Engineer: How does a nanobody grip a surface where oily side chains lie among charged ones? The target is the bacterial type III secretion component protein SctB: MQTLLNHLASRLGQKPFVSDRQGHYHLHIDNYNLFFRQQGTELVLSSPLSWRHNPKDPSGAELLKTLLQQVTRWGRHAPHALTLDESENLILEARLNLDSLDVQILEQMLTLHVDLLEQVMALLSETQSAPQWKQAIWQP

The starting nanobody is: QLQLVESGGGLVQAGGSMRLSCAASGTISTYWMGWHRQAPGKQRELVAKINNWEPIYDDSVKGRFTISRDNTKNTVYLQMNSLKVEDTAVYYCAAIPRLRIENTYWGQGTQVTVSS

Predicted starting complex, target first:
């Protein structure tokens, strides 16, 4: 994995990646954080989104429905999935087989990842643009 | 260095349709692909752009123009319907790097002329 990530850094015109204490590599593109880790024979590319599912908020259920419909459209063209972690935080994740992964494919998958983040964040922003004062009016 | 070659331009009557093509010399999957146009005496303006998932259109062309891409053929298309005289311009294909820090690549342009 390290040789592959070194080639990626060179291709992007960036400094070599340095792993954290857990062996995870961090990449920041635009306003998005991306994380790489190795899990068995796979490279896991993930981005936690700044959105936490709240089951008491009905607008959250409608947002999840919209996101699930979008995932169906992606599944024919990308290995990416949307998941919720144990704390109900939304995560965009892809698992890539290291045996068949070269730097050109990794750059393509990374591009797809950032494009999907933009699409998901646009959808989250549209729903989150609902007036904050409506929620305050409903509270005692 | 990515090279872009536009084709499909020409003369068309108002209300007509035309399809532009942009052939790239290499892989386009890591680029925002787009079409810009420049009318005589005006600045170049965005018409449409597309990442790997969704297009974005200028308001003046929404509902009339459709951008699409075929990454396996390294080609981008612009289908132009309900053409107006105001659409007369040189149309340029553009490739904007998504991840790498480098300049936008431009084609040489193709003339579209809409006659009344």
């Amino acid at each position: 994995m390290q040789t592959l990530l070194n080639h990626l850094a060179s291709r992007l015109g960036q400094k070599p990646f340095v792993s954290d204490r857990q062996g995870h590599y961090h990449l920041h593109i635009d306003n998005y954080n991306l994380f790489f880790r190795q899990q068995g024979t796979e490279l896991v590319l993930s981005s936690p989104l700044s959105w936490r599912h709240n089951p008491k908020d009905p607008s959250g259920a409608e947002l999840l429905k919209t996101l699930l419909q979008q995932v169906t459209r992606w599944g024919r063209h990308a290995p990416h999935a949307l998941t919720l972690d144990e704390s109900e935080n939304l995560i965009l994740e892809a698992r890539l087989n290291l045996d068949s992964l070269d730097v050109q494919i990794l750059e393509q998958m990374l591009t797809l990842h950032v494009d999907l983040l933009e699409q998901v964040m646009a959808l989250l922003s549209e729903t989150q643009s609902a007036p904050q004062w409506k929620q305050a009016i409903w509270q005692p | 260095q990515l090279q872009l070659v536009e084709s499909g331009g020409g003369l068309v009557q108002a209300g007509g349709s035309m399809r532009l093509s942009c052939a790239a010399s290499g892989t386009i999957s890591t680029y925002w692909m787009g079409w810009h146009r420049q009318a005589p005496g005006k600045q170049r303006e965005l018409v449409a752009k597309i990442n790997n998932w969704e297009p974005i259109y200028d308001d003046s062309v929404k509902g009339r123009f459709t951008i699409s891409r075929d990454n396996t053929k390294n080609t981008v298309y612009l289908q132009m319907n309900s053409l107006k005289v105001e659409d007369t311009a040189v149309y340029y294909c553009a490739a904007i790097p998504r991840l790498r820090i480098e300049n936008t690549y431009w084609g040489q342009g193709t003339q579209v002329t809409v006659s009344s």

Analyst: It must cover nonpolar patches without stranding charges. Every structure and outcome here is a model's prediction, not a measurement. Numbering is sequential along each chain, not by antibody convention, and all mutations are in the binder.

Engineer: Take asparagine 52 to valine with arginine 100 to serine. In CDR2, Asn52 hydrogen-bonds to target Asp115; in CDR3, Arg100 forms a salt bridge with target Glu107. Is the pair beneficial?

Analyst: No, it is predicted to be highly detrimental, leaving no reliable pose. Lost polar pairing may explain it, but neither mutation is isolated.

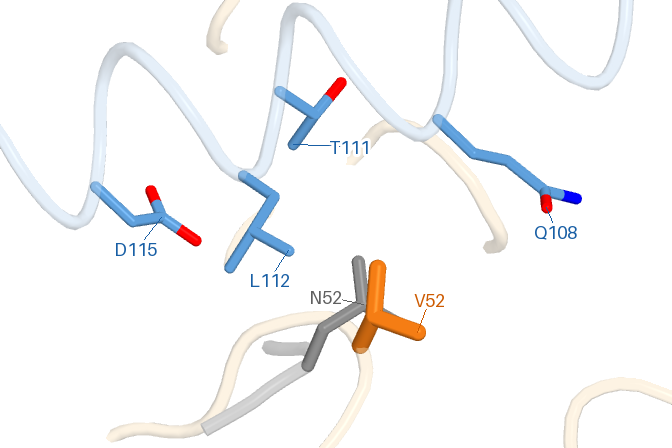
Asparagine 52 to valine, old side chain gray and new orange, with target Leu112 and Asp115 in blue. In every panel, a dashed line is a polar contact in that particular model; the discussion ignores those that don't recur across predictions.

Engineer: CDR1's Thr30 rests against target Glu107 and Gln108. Does threonine 30 to asparagine favour or disfavour complex formation?

Analyst: It is strongly disfavoured in the prediction, with no dependable placement. Perhaps this spot needs threonine's compact, branched shape.

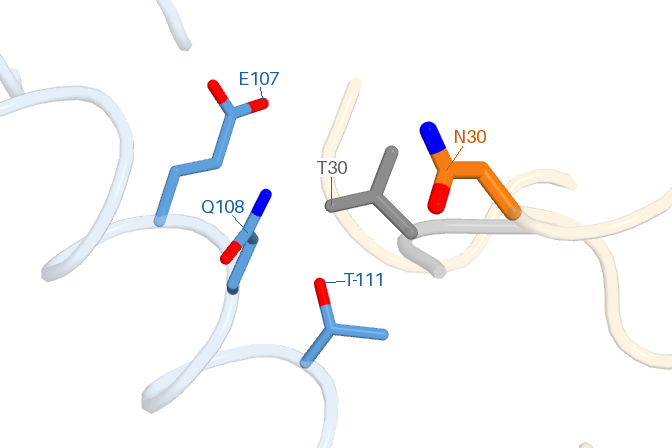
Threonine 30 to asparagine, beside target Glu107 and Gln108.

Engineer: Asn51 touches target Asp115, and Leu99 meets target Leu12, Ile29, Leu110 and Thr111. Does asparagine 51 to glycine with leucine 99 to phenylalanine improve or worsen binding?

Analyst: It greatly worsens predicted binding. No trustworthy complex emerges to show why.

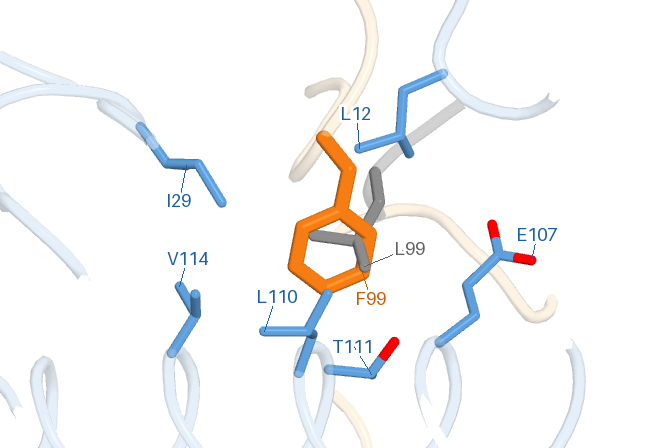
Leucine 99 to phenylalanine, among target Leu12, Ile29 and Leu110.

Engineer: Is leucine 99 to phenylalanine beneficial alongside glutamate 54 to arginine? Glu54, in CDR2, pairs with target Arg73.

Analyst: Yes, the pair is predicted to help, and becomes the current lead. Phe99 contacts target Ile29, Thr111 and Val114, while Arg54 grazes target Glu118. A positive charge may suit that acidic neighbourhood, though the credit cannot be divided.

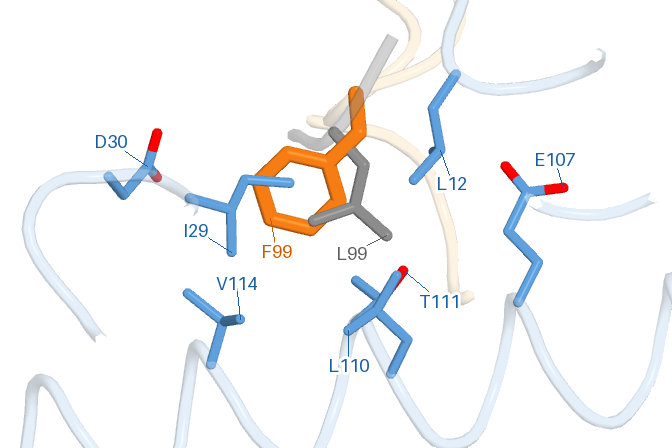
Leucine 99 to phenylalanine, near target Ile29, Thr111 and Val114.

Engineer: Consider serine 29 to histidine, threonine 30 to lysine and arginine 100 to tyrosine. Ser29 skims target Gln108 and Thr111; the others both contact target Glu107. Is association favoured?

Analyst: It is heavily disfavoured against the current lead, with no credible modelled pose. Crowding in CDR1 or the missing salt bridge could contribute.

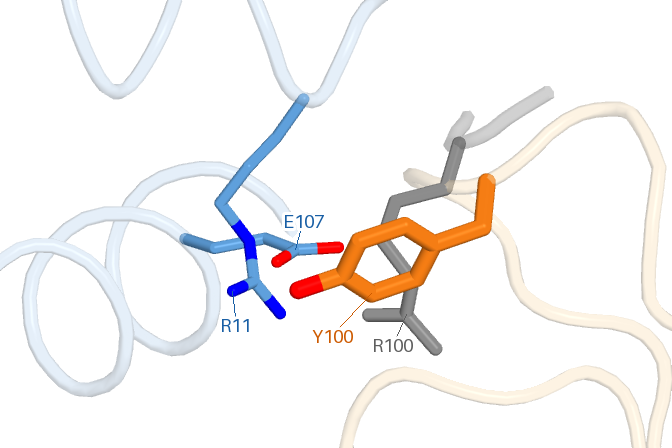
Arginine 100 to tyrosine, overlaid on the earlier pose near target Arg11 and Glu107.

Engineer: CDR3's Arg98 bridges target Asp30, Asp115 and Glu118. Does arginine 98 to asparagine, with serine 29 to glutamine at the rim, improve or worsen binding?

Analyst: Predicted binding worsens sharply, and placement becomes uncertain. Neutral asparagine probably cannot satisfy that acidic cluster, although Gln29 may also matter.

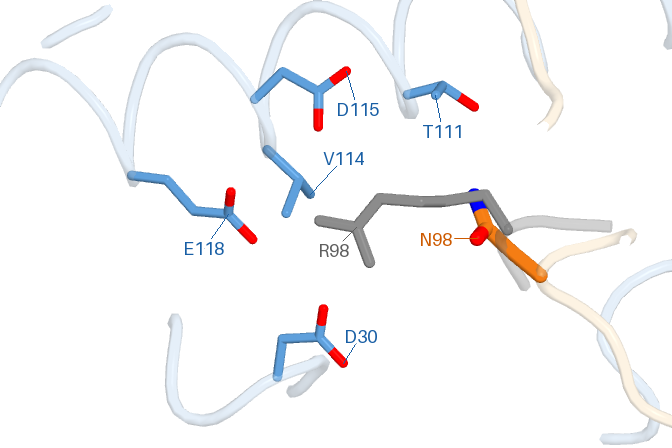
Arginine 98 to asparagine, overlaid on the earlier pose near target Asp30, Asp115 and Glu118.

Engineer: Thr27 brushes target Gln108. Can threonine 27 to arginine, threonine 30 to serine and arginine 98 to lysine be regarded as beneficial?

Analyst: No, they are computed to be very detrimental, without a convincing pose. Lysine keeps the charge but lacks arginine's broad hydrogen-bonding head, and serine loses a methyl; any of the three mutations could be responsible.

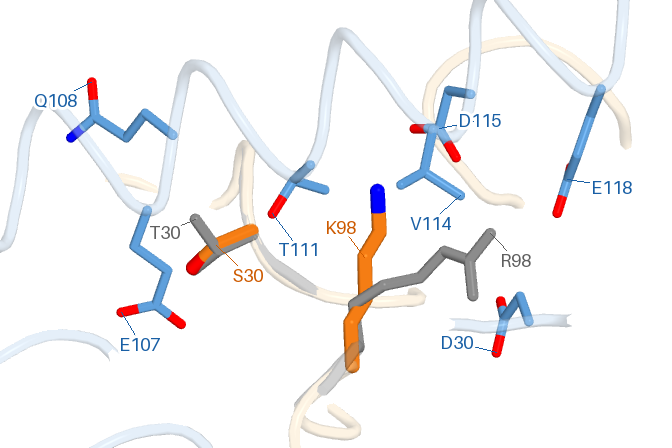
Arginine 98 to lysine and threonine 30 to serine, overlaid on the earlier pose near target Asp115 and Gln108.

Engineer: CDR3's Ile101 lies against target Gly13, in a loop. Does isoleucine 101 to proline favour the complex?

Analyst: The model disfavours it. Pro101 finds no steady partner, the binder shifts, and Arg100 loses packing against target Glu107. Proline may constrain the binder's loop awkwardly in this setting.

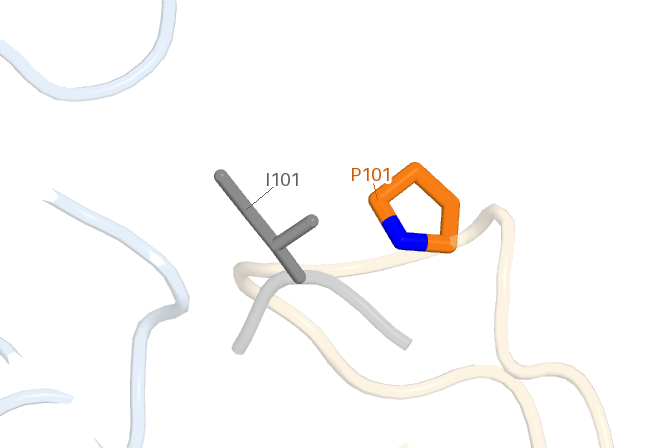
Isoleucine 101 to proline, with the old binder overlaid on the new pose and no target residue near enough to draw.

Engineer: Does threonine 30 to valine, against target Glu107 and Gln108, improve or worsen binding?

Analyst: It improves predicted binding and joins the current lead. Val30 keeps both neighbours, and Thr27 settles against target Gln108, although Arg98 loses its bridge to target Glu118. Valine swaps a hydroxyl for a methyl while preserving the branch, probably suiting those neighbours' carbon stems.

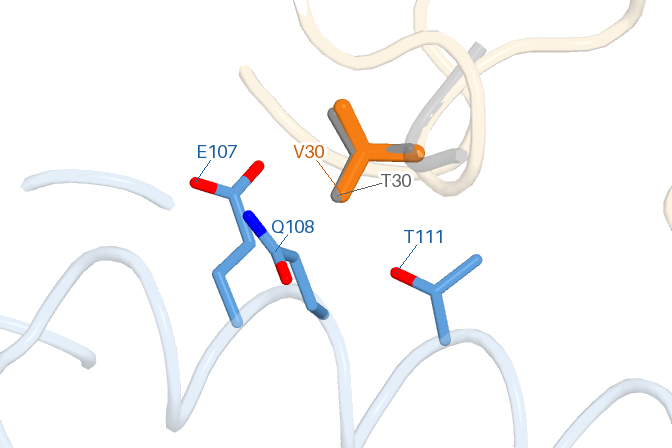
Threonine 30 to valine, beside target Glu107, Gln108 and Thr111.

Engineer: This step combines tryptophan 53 to phenylalanine, phenylalanine 99 to leucine and isoleucine 101 to proline. Trp53 touches target Trp74, Gln119 and Ala122 and hydrogen-bonds to Asp115 and Glu118. Phe99 meets target Ile29, Asp30, Thr111 and Val114; Ile101 meets target Leu12 and Gly13. Is it beneficial?

Analyst: Yes, by prediction, and all three carry forward. In a shifted pose, Phe53 contacts target Trp74, Leu112, Asp115 and Leu116; Leu99 contacts target Leu12, Ile29 and Leu110; and Pro101 reaches that same Leu12. Arg98 regains target Glu118. The smaller side chains may fit the nonpolar patches better, and proline's effect may depend on its neighbours.

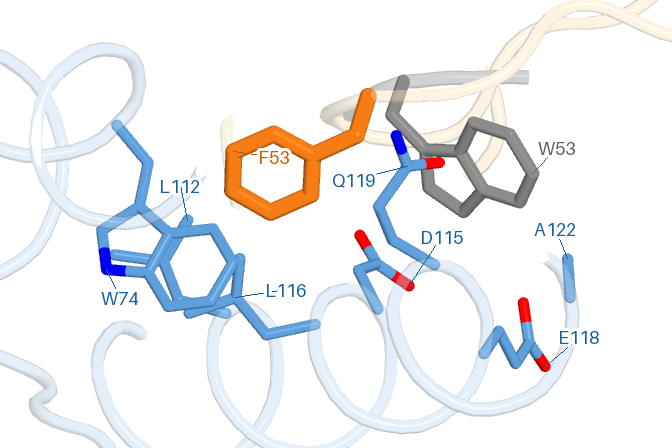
Tryptophan 53 to phenylalanine, among target Trp74, Leu112 and Leu116.

Engineer: Arg54 now grazes target Ala122, while Arg100 pairs with target Glu107 beside target Arg11. Is association favoured by arginine 54 to histidine with arginine 100 to glutamate?

Analyst: It is predicted to be strongly disfavoured. His54 makes only glancing contacts, and Glu100 faces the negative charge of target Glu107. Repulsion replacing attraction is the likeliest contributor.

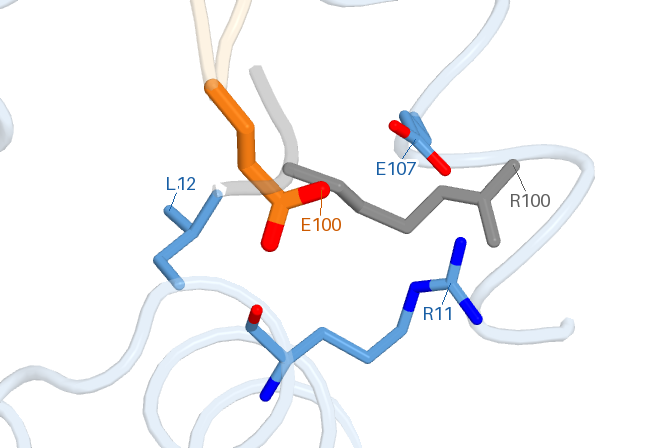
Arginine 100 to glutamate, near target Arg11, Leu12 and Glu107.

Engineer: Does arginine 54 to serine, with arginine 98 to histidine at the acidic cluster, improve or worsen binding?

Analyst: Modelled binding is far worse. Ser54 skims target Gln119. His98 hydrogen-bonds to target Asp115, but all three salt bridges disappear, plausibly because histidine is shorter and mostly neutral.

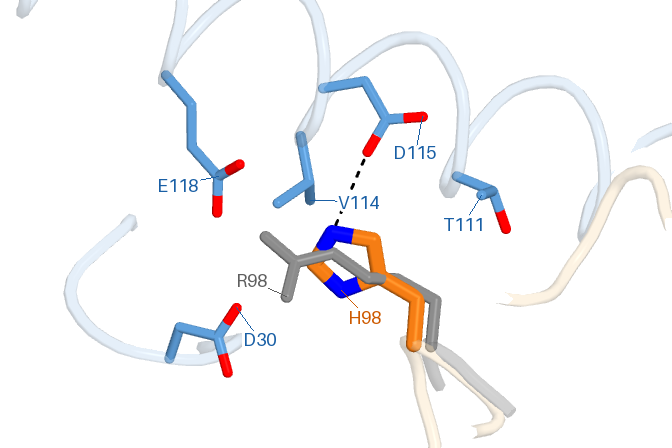
Arginine 98 to histidine, facing target Asp30, Asp115 and Glu118.

Engineer: Are threonine 27 to serine, phenylalanine 53 to valine and arginine 54 to histidine beneficial? Of these, only Phe53 packs substantially, around target Trp74.

Analyst: No, the prediction is much poorer, with no well-defined complex. Valine may be too small for that patch, though it is not tested alone.

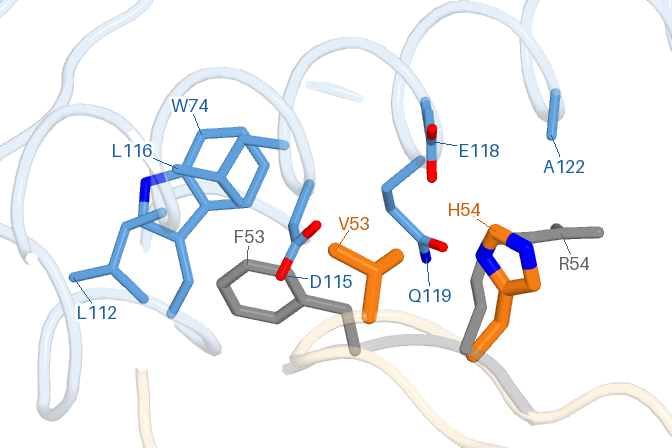
Phenylalanine 53 to valine and arginine 54 to histidine, overlaid on the earlier pose near target Trp74, Leu116 and Ala122.

Engineer: Is the complex favoured or disfavoured by threonine 27 to serine alone, where it brushes target Gln108?

Analyst: Neither; predicted formation is about the same, and the current lead stays. Ser27 keeps that faint contact, suggesting the methyl matters little.

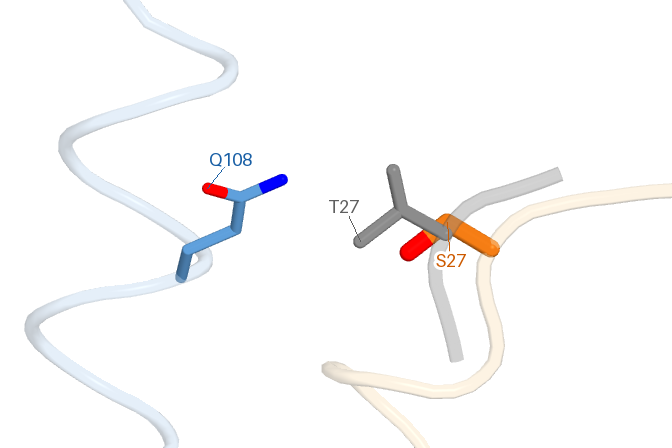
Threonine 27 to serine, beside target Gln108.

Engineer: Take phenylalanine 53 to tryptophan and leucine 99 to phenylalanine, on the nonpolar patches, plus arginine 54 to glutamate, near target Ala122. Does binding improve or worsen?

Analyst: Computed binding worsens greatly, and no reliable pose remains to explain it. Each residue appears in an earlier lead, so the combination and its surroundings seem to matter.

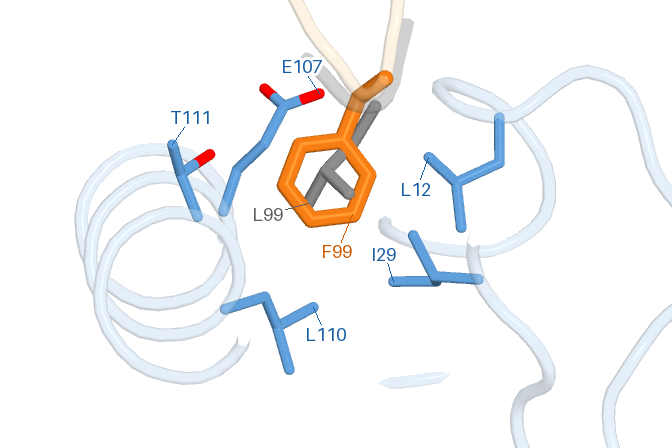
Leucine 99 to phenylalanine, near target Leu12, Ile29 and Leu110.

Engineer: CDR1's Trp32 scarcely reaches target Glu118; Asn52 touches target Leu112 and hydrogen-bonds to Asp115. Is tryptophan 32 to phenylalanine with asparagine 52 to serine beneficial?

Analyst: No, it is predicted to be severely detrimental. The binder shifts, Phe32 has no stable contact, and Ser52 keeps the hydrogen bonds but loses target Leu112. Those bonds alone apparently cannot preserve the fit.

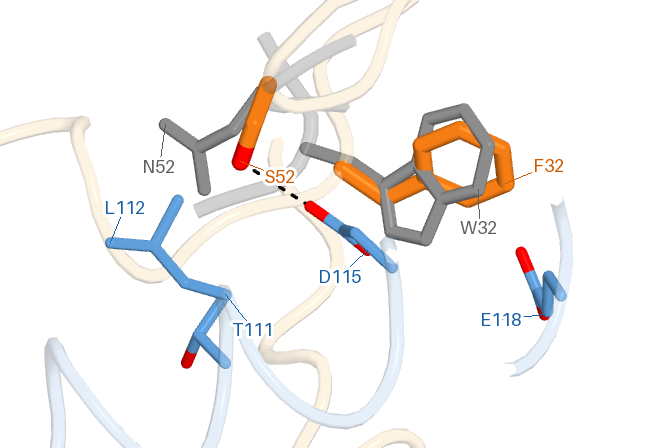
Asparagine 52 to serine and tryptophan 32 to phenylalanine, near target Leu112, Asp115 and Glu118.

Engineer: Which design ranks highest overall?

Analyst: The one carrying Val30, Phe53, Arg54 and Pro101, with a confidently modelled interface and far better predicted binding than the start: QLQLVESGGGLVQAGGSMRLSCAASGTISVYWMGWHRQAPGKQRELVAKINNFRPIYDDSVKGRFTISRDNTKNTVYLQMNSLKVEDTAVYYCAAIPRLRPENTYWGQGTQVTVSS

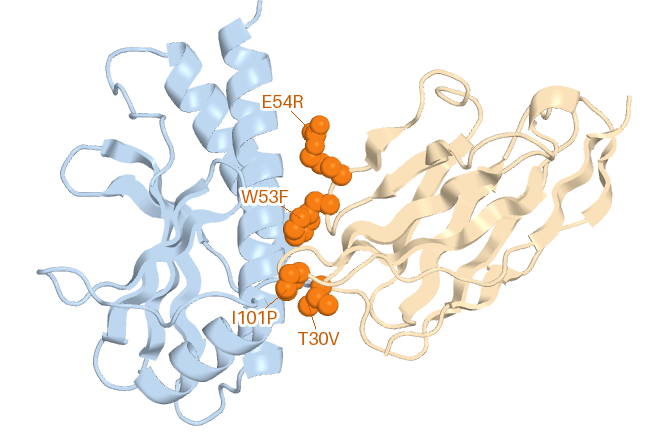
The final complex, target pale blue and binder pale orange, with side chains differing from the start as orange spheres.

Engineer: What does this target want from a binder?

Analyst: The predictions favour arginines facing its acids: Arg98 at target Asp30, Asp115 and Glu118, and Arg100 at target Glu107. They favour Asn52 hydrogen-bonding to target Asp115, and well-fitted nonpolar side chains: Val30 against the helix bearing target Glu107 and Gln108, Phe53 by target Trp74 and Leu116, and Leu99 among target Leu12, Ile29 and Leu110.

Avoid asparagine at binder position 30, and do not assume that Pro101 helps without its accompanying mutations. Variants that replace Arg98, Arg100 or Asn52, or shrink Phe53 to valine, also fare badly in the predictions, although that evidence comes entirely from combined mutations.